# Nanobody design against RelE

The target is the bacterial addiction module toxin RelE: MEFIETPTFTRLILELLTDDEYRELQNLLIEDPERGEIIKGGGGIRKVRYALPGRGKSGGIRVIYYLVAKESQILMLLAYPKSRKDNLTDRETAILRSIVKEL

The starting nanobody, numbered sequentially along its chain: EVQLQESGGGLVQAGGSLRLSCAASGSLSGVSSFGWYRQAPGKQREVVAVIRIDGIARYVDSVKGRFTISRDNAKNTVYLQMNSLKPEDTAVYYCNVLYSDSPFDEEWGKGTLVTVSS

All structures and outcomes here are computed, and none comes from measuring affinity.

## Binder loops CDR3 and CDR1

Problem: With D101Q in CDR3, is binding to the target tightened or loosened?

Solution: Seemingly neither, in the prediction, so the starting design stays. Q101 adds a hydrogen bond to target R84's backbone, but both residues bond to target K85 through their own backbone, which may make the side chain secondary.

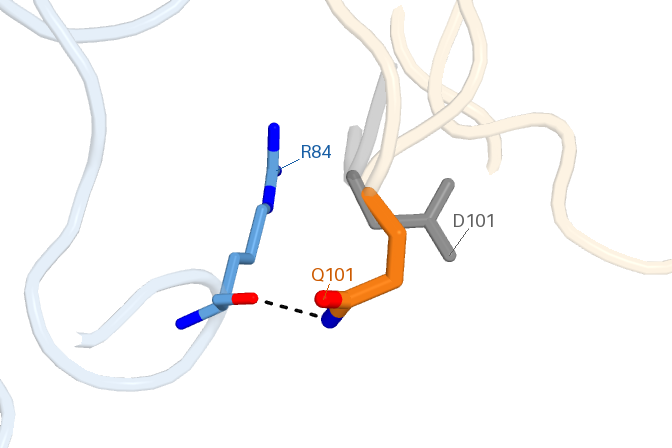
D101Q beside target R84, with the old side chain gray, the new one orange and target residues blue. The close-ups each come from a single predicted structure, whose polar contacts are dashed; the discussion ignores those that don't recur across predictions.

Problem: Does G35Y in CDR1 disrupt association with the target?

Solution: No, predicted association is greatly promoted, making this the best design so far. Glycine hardly reaches target R11, whereas tyrosine lies against it and hydrogen-bonds to its backbone. Filling that space plausibly outweighs the hydrogen bonds lost by binder S32 and S33.

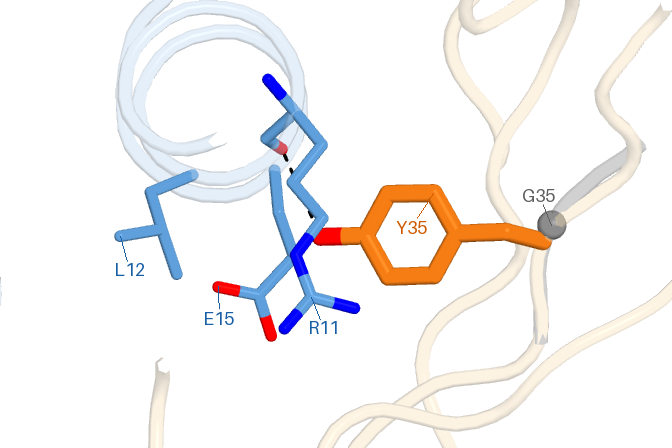
G35Y with target R11, L12 and E15.

## Around binder positions 100 and 104

Problem: Which direction does binding move with S100W and F104L in CDR3?

Solution: Downward, in the model, and neither is kept. Serine meets only target R84, while tryptophan spreads across L12, E15, L16, Y80, P81 and R84. L104 keeps most of phenylalanine's largely hydrophobic patch but loses target T8, and binder R58 lets go of target E15 and L17. Broader contact at one position does not ensure a better interface.

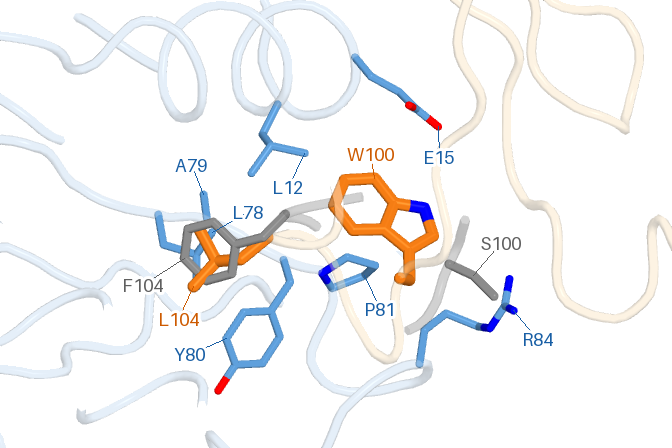
S100W and F104L with target L12, E15, L78, Y80 and R84.

Problem: In which direction do N96S and S100W in CDR3 push binding?

Solution: Sharply downward, as computed, so both are dropped. Neither residue at 96 holds a steady target contact. W100 covers the same broad surface, and again binder Y35 gains a bond to target E15 while R58 loses one, suggesting that tryptophan disturbs the other loops.

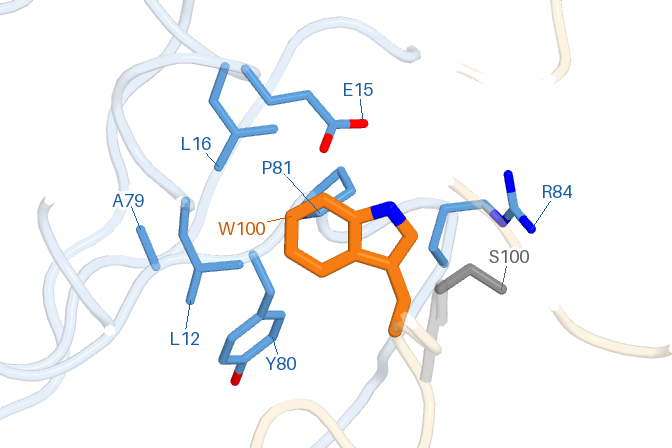
S100W among target L12, E15, L16, Y80, P81 and R84.

Problem: With Y35L, D101W, P103D and F104V, is binding tightened or loosened?

Solution: Much loosened, by the look of the prediction, which finds no reliable pose. The mutant is discarded. Leucine lacks the hydroxyl of Y35, aspartate brings charge where P103 meets target L12 and L78, and valine shrinks the side chain at 104. Any of these could contribute.

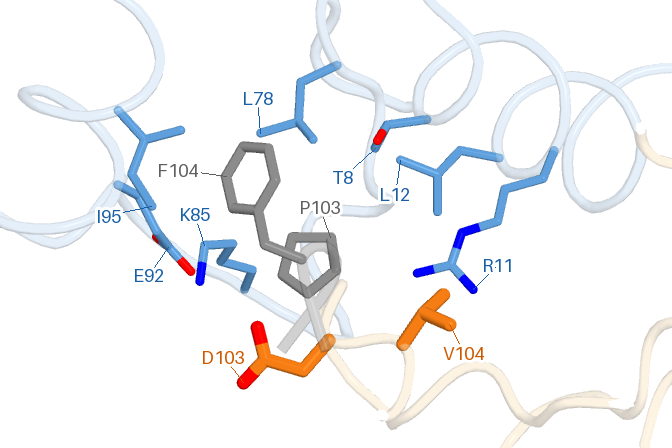
P103D and F104V laid onto the earlier design's pose, near target L12, L78, E92 and I95.

Problem: Do Y35V, V97Q, F104L and D105Y disrupt association?

Solution: Yes, modelled association is disrupted, and none is retained. Valine only grazes target R11, which tyrosine gripped. The binder's backbone bond to R11 disappears at 97 and appears at 105, while L104 loses target T8. The weaker hold on R11 is one possible cause.

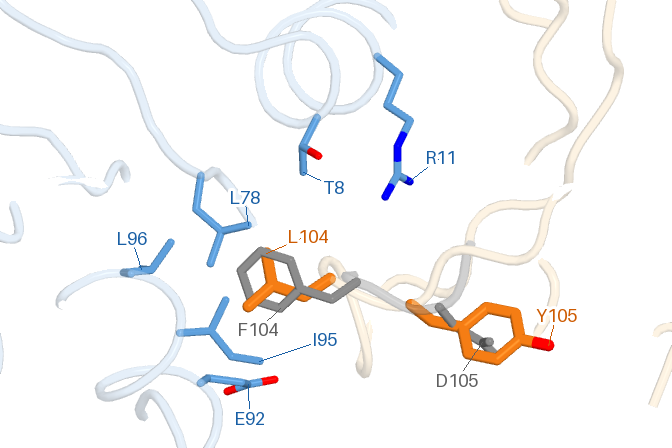
F104L and D105Y with target T8, R11, L78 and I95.

Problem: Which direction does binding move with S100W alone?

Solution: Far downward, the model predicts, so serine and its contact with target R84 stay. No dependable pose emerges. Tryptophan is unfavorable in this background, perhaps because its bulk cannot be accommodated.

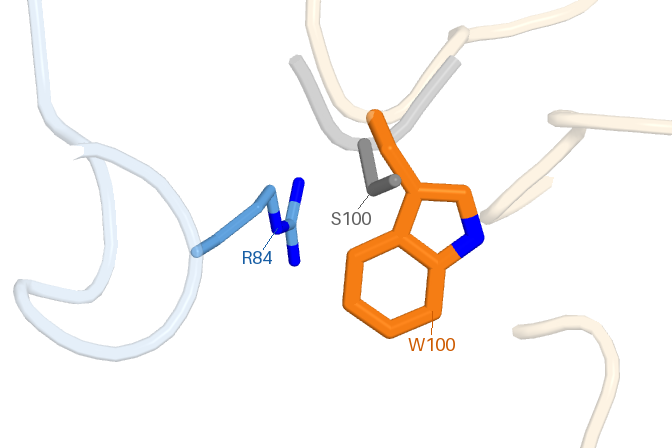
S100W near target R84.

## Across the three binder loops

Problem: In which direction do Y35F, R52S, L98F and F104Y push binding?

Solution: Steeply downward in the prediction, with no convincing pose, and all are dropped. Position 35 loses its hydroxyl, and CDR2 loses the arginine lying against target E15. Meanwhile, L98F adds bulk by target L12 and F104Y brings a polar group to a mostly nonpolar patch. Their effects cannot be separated.

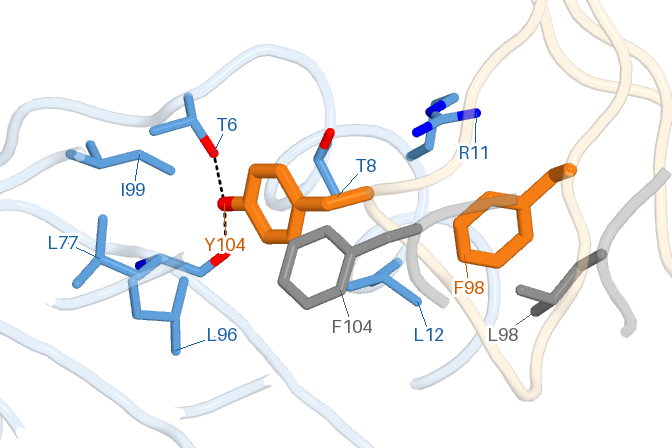
L98F and F104Y with target T8, R11, L12 and L96.

Problem: With S32P, S33D, Y59F and S100D, is binding tightened or loosened?

Solution: Greatly loosened, the computation suggests, and the mutant is set aside without a settled pose. Binder S33 hydrogen-bonds to target E15, so an aspartate there may be repelled. Proline could also reshape CDR1.

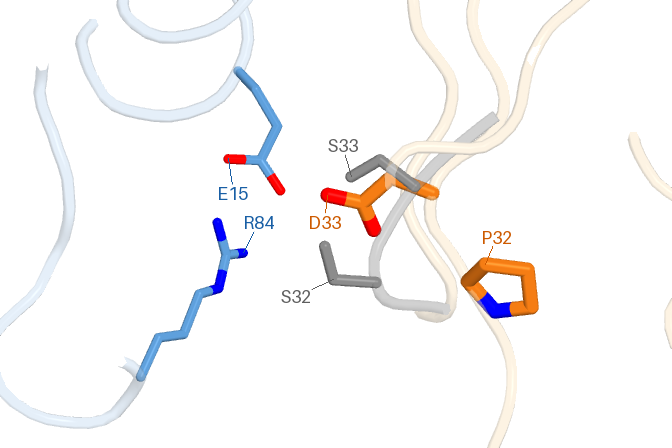
S32P and S33D laid onto the earlier design's pose, near target E15 and R84.

Problem: Do Y35G, R52K, S102E and F104L disrupt association?

Solution: Yes, predicted association is severely disrupted, leaving no trustworthy pose, and none carries forward. The swaps remove tyrosine's hold on target R11, alter the residue against target E15, trim position 104 and add an acid where S102 had no steady contact. No single cause is established.

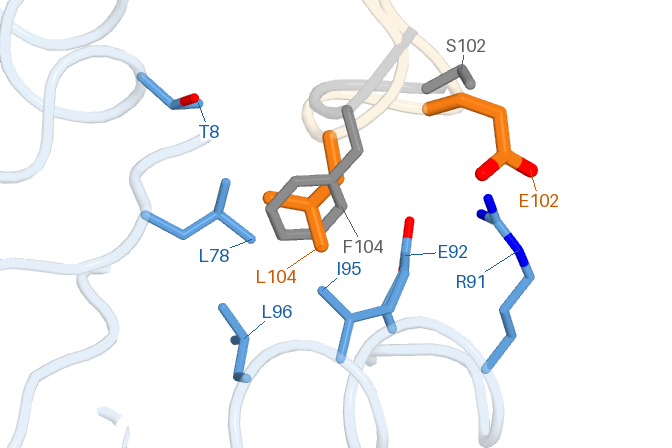
S102E and F104L with target R91, E92, I95 and L96.

## Binder CDR3 and the surface around target R11

Problem: Which direction does binding move with S102R and E106M in CDR3?

Solution: Upward, as modelled, and both join the best design so far. Glutamate's salt bridge with target R11 gives way to methionine resting on P7, T8 and R11, and binder N96 gains a hydrogen bond to R11. A flexible nonpolar chain may suit this surface. R102, like serine, makes no steady contact, but it could still share the credit.

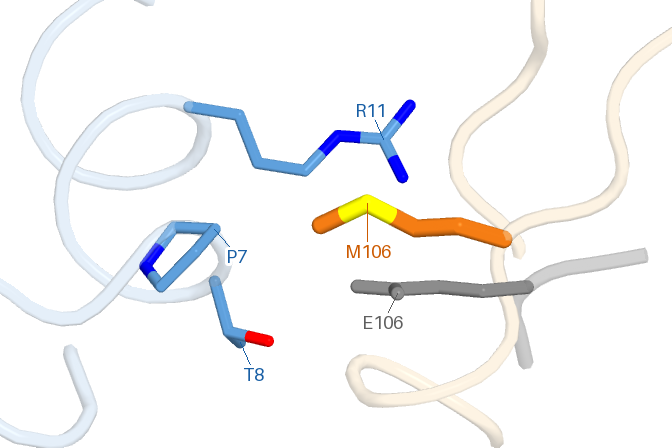
E106M with target P7, T8 and R11.

Problem: In which direction do F34Y, Y35G, S100W and F104L push binding?

Solution: Upward, by prediction, and all four enter the best design so far. W100 extends serine's contact with target R84 to L12, E15, L16, Y80 and P81. L104 keeps target L78, E92 and I95 but gives up T8 and L96. Y34 and G35 only brush target R11, though binder S33 regains its bond there.

Every earlier W100 mutant also carries Y35, so removing that ring may let tryptophan settle. This remains an inference, since positions 34, 102 and 106 differ too.

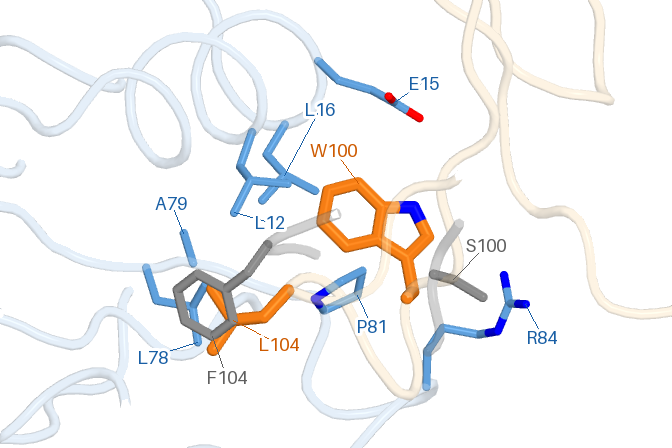
S100W and F104L with target L12, E15, L16, L78, P81 and R84.

Problem: With D101Y in CDR3, is binding tightened or loosened?

Solution: Apparently neither, as computed, so aspartate stays. Both residues make the same backbone hydrogen bond to target K85, again suggesting that the side chain matters little.

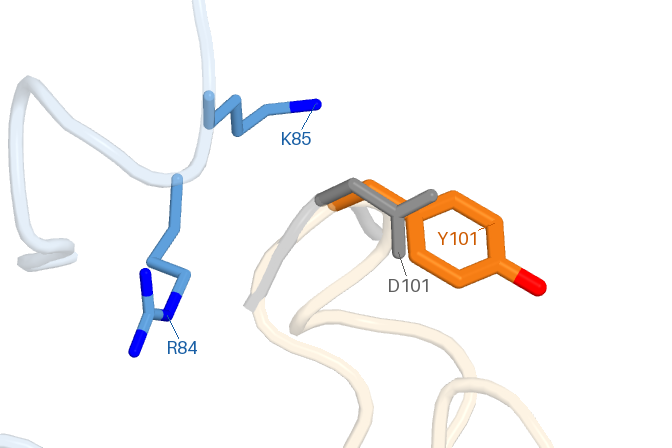
D101Y beside target R84 and K85.

## Binder positions 58 and 103

Problem: Does R58L in CDR2 disrupt association?

Solution: Yes, association is predicted to weaken, so arginine remains. It rests on target L14 and hydrogen-bonds to the backbone of L14 and L17. Leucine touches target L14 and E15, but its side chain cannot donate hydrogen bonds, which probably explains the decline.

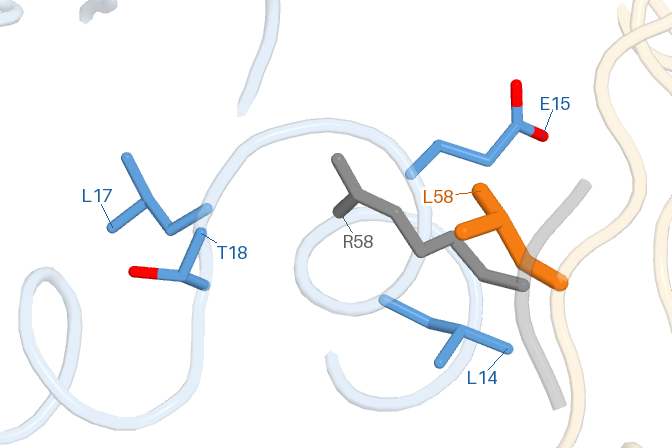
R58L with target L14, E15, L17 and T18.

Problem: Which direction does binding move with R58K, R102D, P103G and M106F?

Solution: Far downward in the model, which cannot place the binder reliably, so none is adopted. Lysine keeps the charge at 58 but lacks arginine's forked hydrogen-bonding tip. Position 102 turns acidic near target E92, 103 loses its ring, and 106 becomes bulkier against target R11. The blame could lie with any of them.

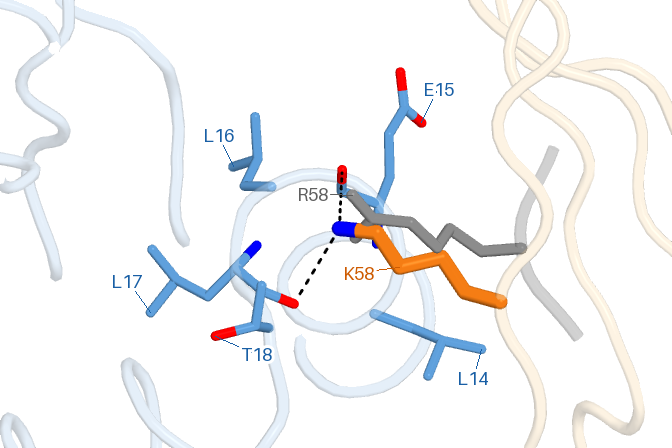
R58K with target L14, E15 and L17.

Problem: In which direction does P103G alone push binding?

Solution: Strongly downward, as predicted, with no credible pose, so proline stays. Its ring sits against target L12, L78 and K85. Glycine offers no side chain and a more flexible backbone, so it probably costs both packing and loop shape.

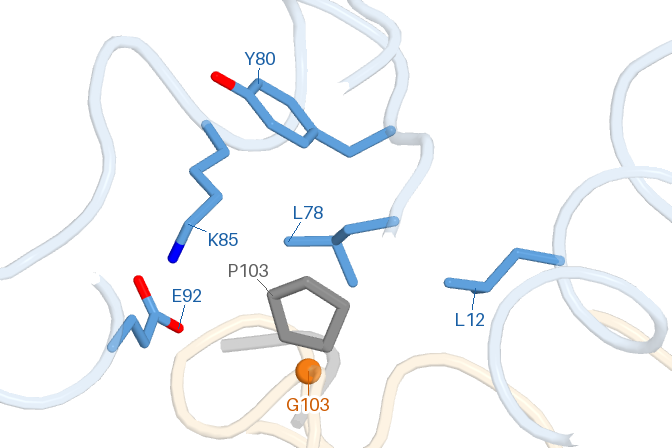
P103G with target L12, L78 and K85.

## The whole interface

The best design overall carries F34Y, S100W, S102R, F104L and E106M, with position 35 back to glycine. It is predicted to bind far better than the start, in a confidently modelled pose.

Its sequence: EVQLQESGGGLVQAGGSLRLSCAASGSLSGVSSYGWYRQAPGKQREVVAVIRIDGIARYVDSVKGRFTISRDNAKNTVYLQMNSLKPEDTAVYYCNVLYWDRPLDMEWGKGTLVTVSS

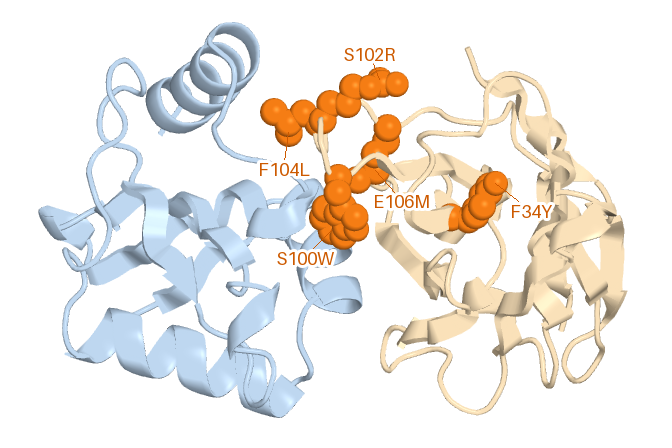
The final complex, with the target pale blue, the binder pale orange and side chains that differ from the start as orange spheres.

The predictions favor a binder that covers RelE's R11 to E15 helix and the neighboring hydrophobic surface. Single swaps support proline at binder position 103, against target L12 and L78, and arginine at 58, bonding to the target backbone. Both leading backgrounds keep a large hydrophobic residue at 104, facing target L78 and I95, and a serine at 33, bonding to target E15. Methionine at 106 is favored in combination with R102, while 101 tolerates quite different side chains.

The models also favor one aromatic anchor: either Y35 against target R11, or W100 over target L12, Y80 and P81 in a background with G35. They argue against pairing Y35 with W100, putting glycine at 103 or replacing R58 with leucine. New acidic residues at 33, 100, 102 or 103 deserve caution, although they appear only alongside other swaps.